Biochemist: Our target is a LacI family transcriptional regulator from Spirochaetia, possibly just one domain of it. Its sequence is: MTATGGYQATKTLISRGKIPTAIFCSNDTVAMGVLKALDEAGIHVPNDLSLIGFDNIEATAFTKPALTTIDIPKRDLGRLAVKTLLDRIESKRTFPISVRLPFTLIRRESCKEVADE

The binder is an antibody Fv, which starts as: VH: EVQLQESGPSLVKPSQTLSLTCSVTGDSVTNDAWSWIRKFPGNKLEYMGYIFYFGSAYYHPSLKSRISITRDTSKNQYYLQLNSVTTEDTATYYCASGGGEVWGAGTTVTVSS VL: DIVLTQSPATLSVTPGDSVSLSCRASQSIGSELHWYQQKSHESPRLLIKYATQSMSGIPSRFSGSGSGTDFTLSINSVETEDFGMYFCQQAYSPPPTFGGGTKLEIK

Computed backbone of the complex, before any changes:
């Protein structure tokens, strides 16, 4: 999924007249495409809808608005992938395993709170 | 059973503002996007714009300088305002749901001296 | 703007004939193409959504096909109530645009 993909998908949502209250993108690069299409249509983030990326790439601090996103421990993910591969080779493991890594919500400017009364 | 009904003048003079109302029944105006579409003599359809559920509107670029689409949630209505009309704005004007599932009956507006 | 070209402009047929109406887009629009029918003195009626999805209550003789740039509305065994205008409309990229229409008329 690319920035151009996010841009076009958002333009299609605009053309359909069916915009959600929030968009959670598969990654920050897609979210940047989404931001561009919303801006061209005069739809304001976060006031009209909330937008969340994923990966916490450096550029997300400098977008307009700055993008709320999710940080994952990329180094630890890489170390774990290598360790898991070596474990499979050495032990001749025949079943899949799942590993959960922590993630952190990086709050910036692209989401709004829902107001209570 | 959503229903839409246009209302407004059938005759407007050049340079004046065309103002139309769409009354929505069977659904809240805040639950969908709502559009204005017009059909010119000669059967050409033009999507003029729509108002989103969050209250902002999208406008056809050729109309952006003179169009306004707004709503009144307490009356469950949305509105078209088209400034500085010319004879080229003579058309049948429709209100419709954002996906085109429901249309009003249409109102014919003639722009003439 | 994405231009939709409908052909033929007029299609004259006898009830019972099967017909195909063409809509061609100026660029690929995937499946973001809708078909409307408008009879005399009526508002448009959505027949087919997303190129192939018939709306509830639409007679089975209507079907849509195509993707990308070339789309077809097929009417199997035209009935007298089917005469009127047919428009395609794209929802791929704003602004949404309509084709020029095909008039289906009695021969």
């Amino acid at each position: 999924m690319t920035a151009t993909g996010g841009y076009q998908a958002t333009k299609t949502l605009i053309s359909r007249g069916k915009i959600p209250t929030a968009i959670f993108c598969s990654n920050d690069t897609v979210a940047m495409g989404v931001l561009k299409a919303l801006d061209e249509a005069g739809i304001h983030v976060p006031n009209d809808l909330s937008l969340i990326g994923f990966d916490n790439i450096e550029a997300t601090a400098f977008t307009k608005p700055a993008l709320t996103t999710i940080d994952i421990p990329k180094r630890d993910l890489g170390r774990l992938a290598v360790k898991t591969l070596l474990d499979r080779i050495e032990s001749k493991r025949t079943f899949p395993i799942s590993v959960r890594l922590p993630f952190t919500l990086i709050r910036r400017e692209s989401c709004k709170e829902v107001a209570d009364e | 059973e959503v229903q839409l009904q246009e209302s407004g003048p059938s005759l407007v003079k050049p340079s004046q503002t065309l103002s139309l109302t769409c009354s929505v029944t069977g659904d809240s105006v805040t639950n969908d996007a709502w559009s204005w579409i017009r059909k010119f003599p000669g059967n050409k359809l033009e999507y003029m714009g729509y108002i989103f559920y969050f209250g902002s509107a999208y406008y056809h670029p050729s109309l952006k300088s003179r169009i306004s689409i707004t709503r009144d949630t307490s009356k469950n209505q949305y509105y078209l305002q088209l400034n500085s009309v010319t004879t080229e704005d003579t058309a049948t004007y429709y209100c419709a749901s954002g996906g085109g599932e429901v249309w009003g009956a249409g109102t014919t507006v003639t722009v003439s001296s | 703007d994405i231009v939709l070209t409908q052909s033929p402009a007029t299609l004259s047929v006898t009830p019972g004939d099967s017909v195909s109406l063409s809509c061609r887009a100026s660029q690929s629009i995937g499946s973001e193409l809708h078909w409307y029918q408008q009879k005399s003195h009526e508002s448009p009626r959505l027949l087919i959504k997303y190129a192939t999805q018939s709306m509830s209550g639409i007679p089975s003789r209507f079907s849509g096909s195509g993707s990308g740039t070339d789309f077809t509305l097929s009417i199997n065994s035209v009935e007298t109530e089917d005469f009127g205008m047919y428009f395609c409309q794209q929802a791929y990229s704003p602004p949404p645009t309509f084709g020029g229409g095909t008039k289906l008329e009695i021969k």

Where does it sit?

Structural biologist: On a helical stretch from target Gln8 to Arg16, the loop from Gly17 to Thr21, and a neighbouring patch between Ala41 and Asp48. All the structures and binding outcomes we discuss are computed predictions, and none is measured. I label binder residues HC for heavy chain and LC for light chain, numbered sequentially along each.

The light chain mainly covers the helix, where LC Glu32 pairs with target Arg16. The second heavy-chain loop lays aromatic rings against target Ile19 and Ile43, while HC Asp32 and HC Glu101 form salt bridges with target Lys18.

Biochemist: What happens when we replace HC alanine 33 with tyrosine?

Structural biologist: The design is far less likely to bind than the start, by the model. HC Ala33 rests against target Gly17, whose lack of a side chain allows a close approach. Tyrosine gives no reliable predicted arrangement, so I can only infer that its ring is too large for the space.

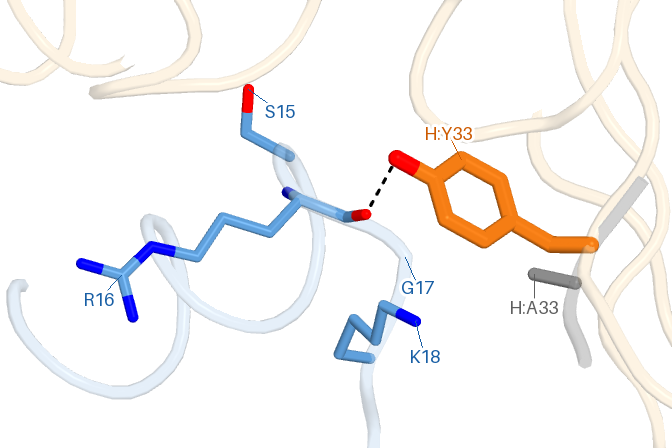
HC alanine 33 to tyrosine near target Ser15 through Lys18, with the old side chain gray, the new one orange and target residues blue. These views use one predicted model apiece and draw its polar contacts as dashes; a bond that most other predictions lack is treated as absent in the text.

Biochemist: What about LC alanine 91 to valine, in the third light-chain loop?

Structural biologist: The model makes this one more likely to bind, and it becomes the running best. Both side chains lie against target Ser15 and Arg16 at the end of the helix. With the partners unchanged, valine's extra carbons probably fill the same space more snugly.

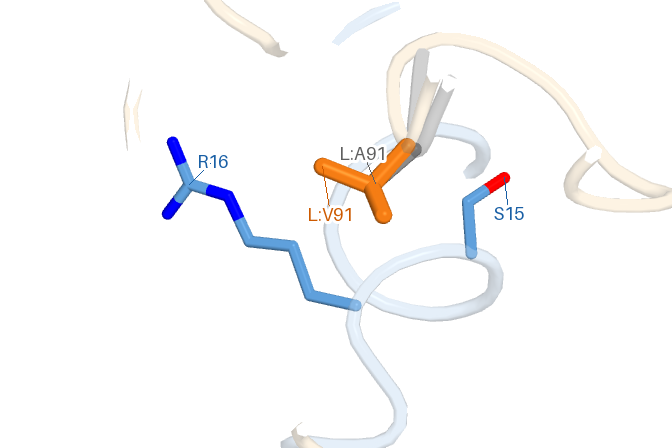
LC alanine 91 to valine, beside target Ser15 and Arg16.

Biochemist: On that background, how does HC tyrosine 50 to aspartate fare?

Structural biologist: It is about as likely to bind, by the model, so tyrosine stays. In the second heavy-chain loop, HC Tyr50 hydrogen-bonds to the backbone of target Ile14 and leans on Ile14 and Gly17. Aspartate hardly reaches either, which suggests that tyrosine's contacts bring little net benefit.

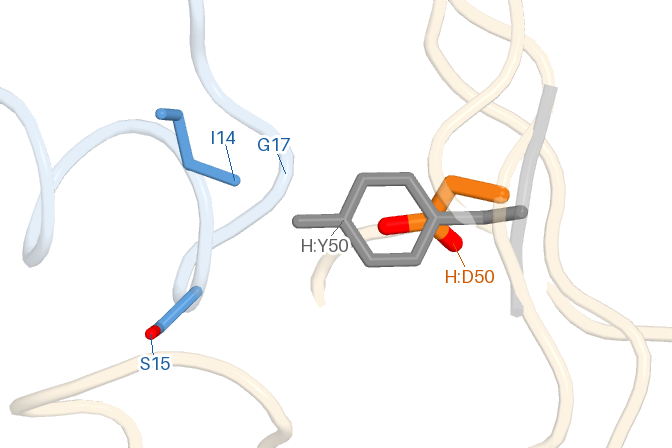
HC tyrosine 50 to aspartate, with target Ile14, Ser15 and Gly17.

Biochemist: And HC tyrosine 53 to histidine, in the same loop?

Structural biologist: Binding is predicted to be more likely, and histidine joins LC Val91 in the running best. Tyrosine lies along target Ile19, Pro20 and Thr21, hydrogen-bonding to the backbone of Pro20 and Thr21. Histidine here simply rests on Thr21. A smaller polar ring may suit this loop, but the contacts alone don't explain the gain.

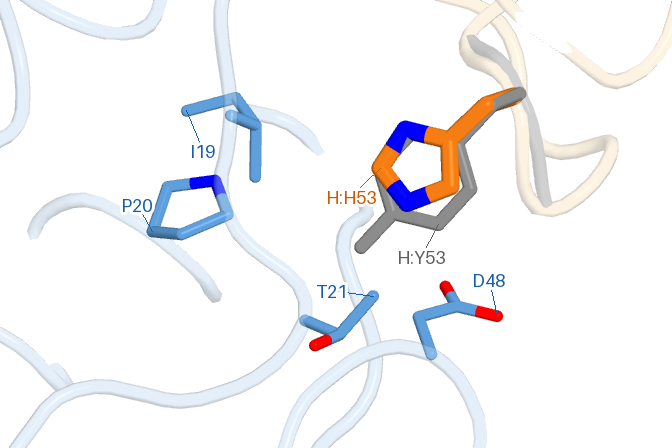
HC tyrosine 53 to histidine, with target Ile19, Pro20, Thr21 and Asp48.

Biochemist: What does LC valine 91 to tyrosine do?

Structural biologist: It leaves the design much less likely to bind in the model, so valine remains. Tyrosine still meets target Ser15 and Arg16 and adds a backbone hydrogen bond to Ser15, with some new packing nearby. However, HC Glu101 loses its salt bridge to target Lys18, HC Ser56 its hydrogen bond to target Asp48, and HC Tyr58 its contact with target Ala41. I infer that the bulky ring shifts how the whole antibody sits.

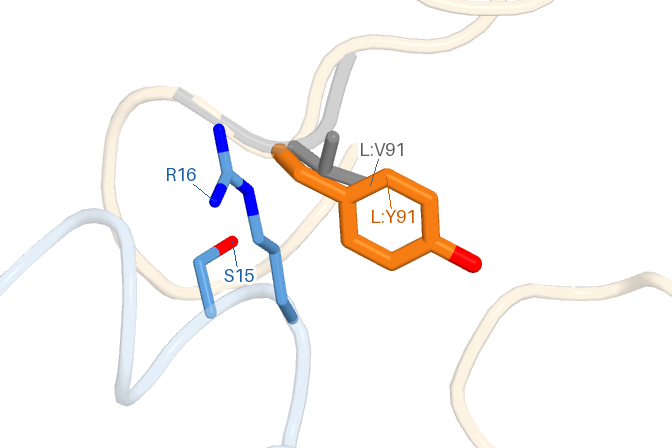
LC valine 91 to tyrosine, next to target Ser15 and Arg16.

Biochemist: Next door, what comes of LC tyrosine 92 to glutamate?

Structural biologist: That design is less likely to bind, by the model, and is set aside. LC Tyr92 lies against target Gln8, and its backbone hydrogen-bonds to Gln8 and Thr12. Glutamate bonds to Thr12 but gives up Gln8 and the backbone-to-backbone link with Thr12. New contacts from other binder residues to target Ile14 and Ser15 apparently don't compensate.

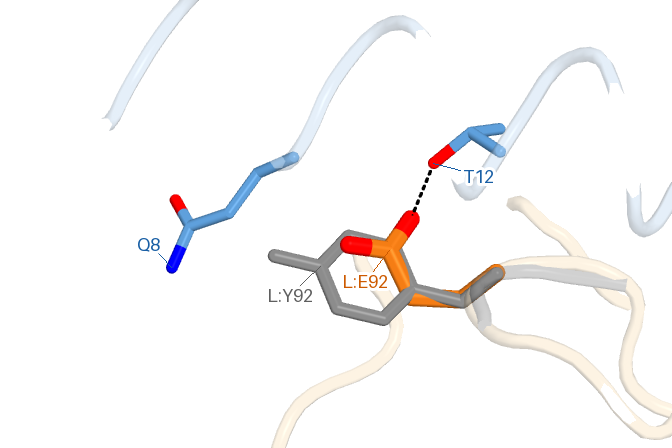
LC tyrosine 92 to glutamate, with target Gln8 and Thr12.

Biochemist: How about HC alanine 33 to leucine?

Structural biologist: By the model, binding becomes far less likely, and alanine is kept. As with tyrosine, the complex cannot be placed with confidence. An aromatic and an aliphatic replacement both do badly, suggesting that the close fit against target Gly17 leaves no room for bulk.

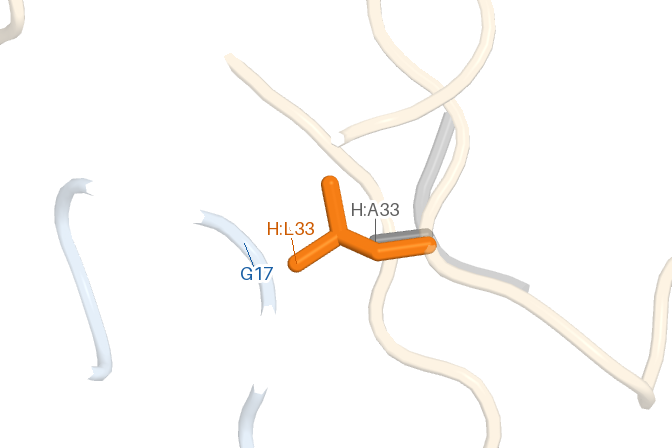
HC alanine 33 to leucine, opposite target Gly17.

Biochemist: What does the round with HC alanine 57 to proline show?

Structural biologist: The predicted likelihood of binding hardly moves, and the running best stands. Either residue only grazes target Ala41. Proline restricts the backbone, but that has no evident effect at this edge of the interface.

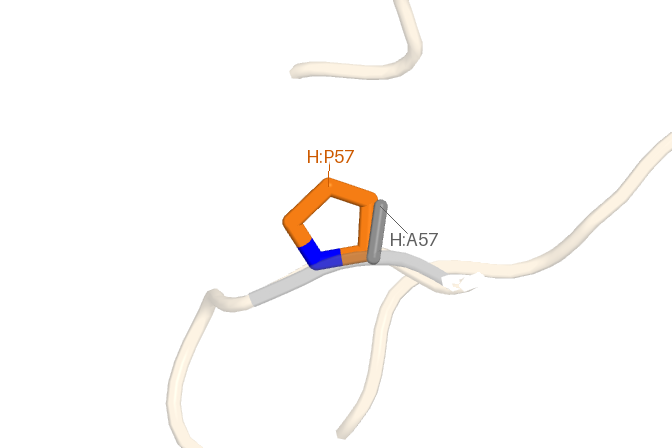
HC alanine 57 to proline, with no target residue near enough to be drawn.

Biochemist: And its neighbour, HC serine 56 to lysine?

Structural biologist: The model finds it about equally likely to bind, so serine stays. Serine hydrogen-bonds to target Asp48, whereas lysine forms a salt bridge with it and bonds to the backbone of target Gly42. Elsewhere, HC Tyr58 leaves target Ala41 and the light-chain contacts around target Ser15 rearrange. Those shifts, or the cost of ordering a flexible lysine, may cancel the new charge pair.

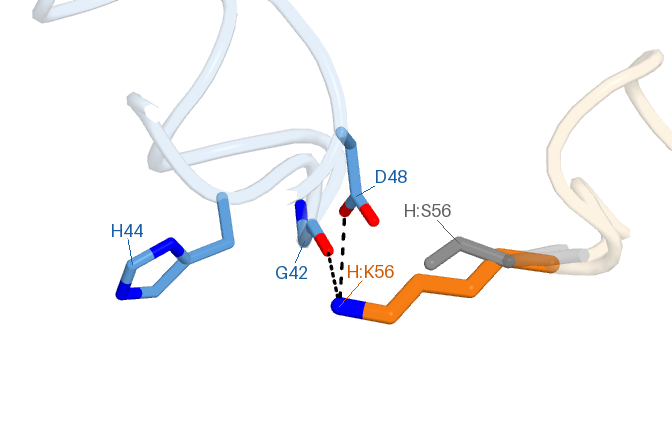
HC serine 56 to lysine, with target Gly42, His44 and Asp48.

Biochemist: What is the result of HC tyrosine 50 to methionine?

Structural biologist: This design is more likely to bind, by the model, and takes over as the running best. Methionine keeps the contact with target Gly17 but drops tyrosine's packing and hydrogen bond at Ile14, and HC Phe52 now meets that isoleucine. A flexible nonpolar side chain may let its neighbours settle while still filling space, which the short, charged aspartate would do poorly.

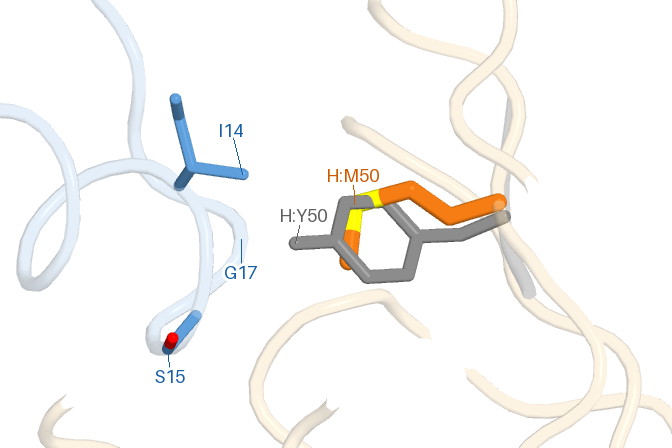
HC tyrosine 50 to methionine, near target Ile14, Ser15 and Gly17.

Biochemist: In the third heavy-chain loop, what about HC glycine 99 to alanine?

Structural biologist: Modelled binding is about as likely as before, and glycine is retained. Glycine brushes target Arg16 and Lys18, while alanine brushes Ser15 and Arg16. The added methyl seems to find nothing substantial to rest on.

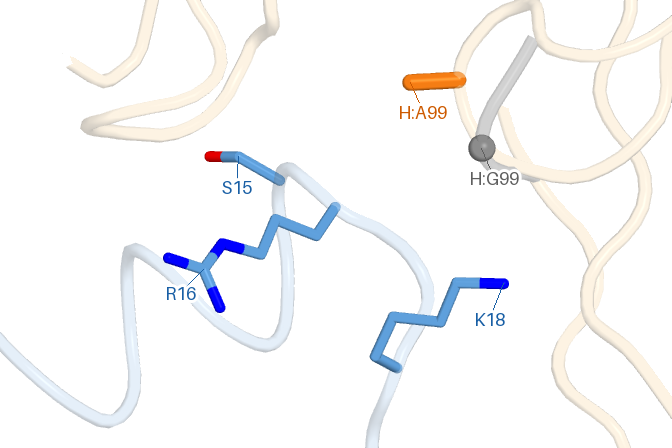
HC glycine 99 to alanine, with target Ser15, Arg16 and Lys18.

Biochemist: How does LC valine 91 to leucine compare?

Structural biologist: It comes out level in predicted likelihood of binding, so valine carries on. Leucine covers the same target Ser15 and Arg16, though HC Phe52 loses touch with target Ile14. The position appears to favor a medium aliphatic side chain, with alanine too small and tyrosine too large.

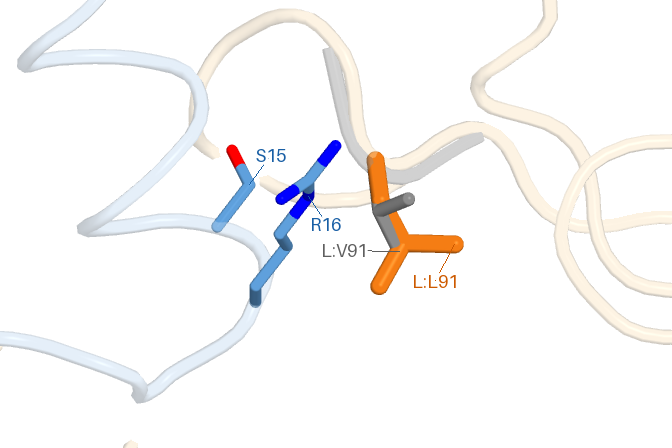
LC valine 91 to leucine, alongside target Ser15 and Arg16.

Biochemist: What follows from HC aspartate 32 to serine, in the first heavy-chain loop?

Structural biologist: The design is neither clearly more nor less likely to bind, by the model, and aspartate stays. The salt bridge to target Lys18 disappears, serine finds no lasting partner, and HC Ala33 slips off target Gly17. Perhaps this bridge adds little because HC Glu101 also pairs with that lysine.

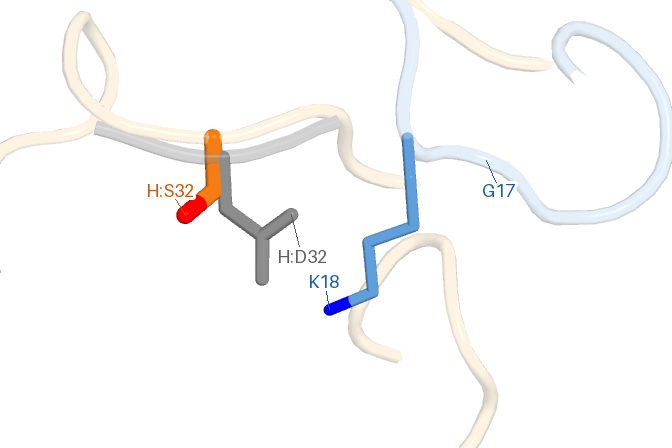
HC aspartate 32 to serine, with target Gly17 and Lys18.

Biochemist: And LC serine 93 to asparagine?

Structural biologist: The model sees essentially the same chance of binding, so the replacement isn't carried forward. Both residues hydrogen-bond through their backbone to target Ser15. Asparagine also bonds to target Gln8 and touches Lys11, but such polar contacts may merely replace ones with water.

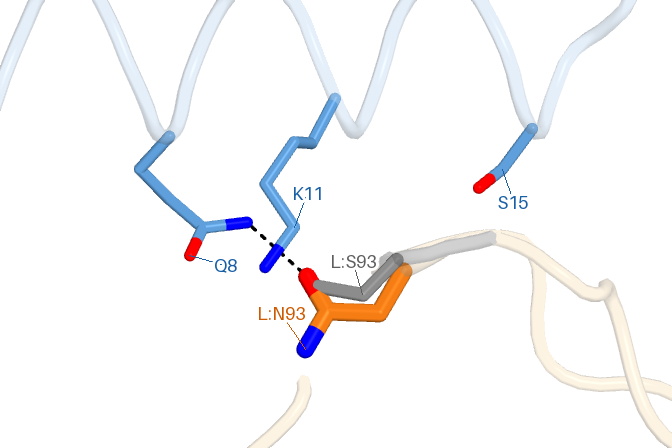
LC serine 93 to asparagine, with target Gln8, Lys11 and Ser15.

Biochemist: What happens with LC tyrosine 92 to phenylalanine?

Structural biologist: It is about as likely to bind as the running best, by the model, and tyrosine remains. Phenylalanine preserves the packing against target Gln8 and the backbone hydrogen bonds to Gln8 and Thr12. Taken with the glutamate round, this suggests that the ring matters and the hydroxyl is dispensable.

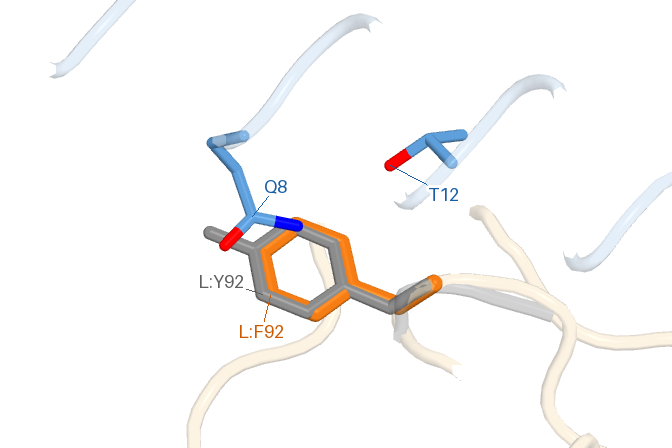
LC tyrosine 92 to phenylalanine, beside target Gln8 and Thr12.

Biochemist: How does HC histidine 53 to methionine turn out?

Structural biologist: Binding is less likely in the prediction, so histidine holds its place. In the current running best, HC His53 sits against target Ile19 and Thr21 and hydrogen-bonds to the Ile19 backbone. Methionine only skims that loop, and HC Asp32 loses its bridge to target Lys18. Since serine at HC position 32 loses that bridge without clear cost, the poorer local fit seems the likelier cause.

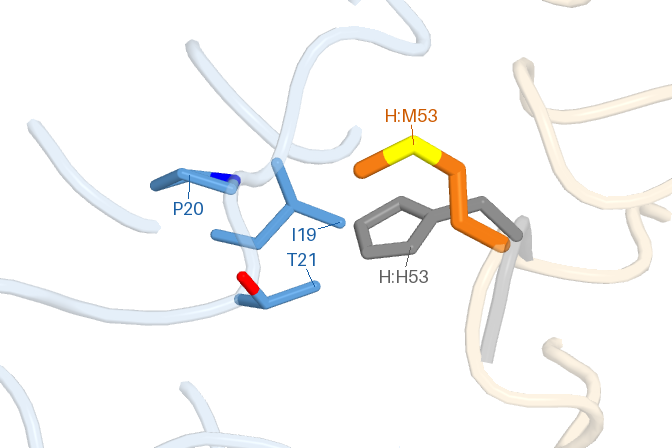
HC histidine 53 to methionine, with target Ile19, Pro20 and Thr21.

Biochemist: Which design is best overall?

Structural biologist: The one combining LC alanine 91 to valine, HC tyrosine 53 to histidine and HC tyrosine 50 to methionine. By the model, it is far more likely to bind than the start, and its interface is confidently predicted. Its sequence is: VH: EVQLQESGPSLVKPSQTLSLTCSVTGDSVTNDAWSWIRKFPGNKLEYMGMIFHFGSAYYHPSLKSRISITRDTSKNQYYLQLNSVTTEDTATYYCASGGGEVWGAGTTVTVSS VL: DIVLTQSPATLSVTPGDSVSLSCRASQSIGSELHWYQQKSHESPRLLIKYATQSMSGIPSRFSGSGSGTDFTLSINSVETEDFGMYFCQQVYSPPPTFGGGTKLEIK

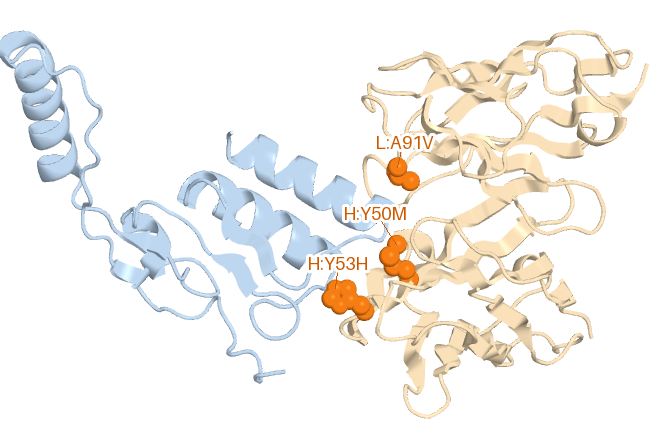
The whole final complex, with the target pale blue, the binder pale orange and side chains that differ from the start as orange spheres.

Biochemist: So what does this target want from a binder?

Structural biologist: The predictions favor well-sized side chains where the target's helix runs into its loop. That means valine or leucine at LC position 91 against target Ser15 and Arg16, and small HC Ala33 with flexible, nonpolar HC Met50 against target Gly17. They also favor a compact polar ring, HC His53, by target Ile19 and Thr21, and an aromatic ring at LC position 92 over target Gln8.

Around these, HC Phe52 and HC Phe54 cover target Ile19 and Ile43, while LC Glu32 and HC Glu101 pair with target Arg16 and Lys18, respectively. No round tests those binder positions, so their importance is inferred from contacts alone.

The predictions disfavor bulk at HC position 33, tyrosine at LC position 91, glutamate at LC position 92 and methionine at HC position 53. Extra polar contacts from HC position 56 or LC position 93 bring no clear gain, so at this site the model appears to favor fit over added hydrogen bonds or charge pairs.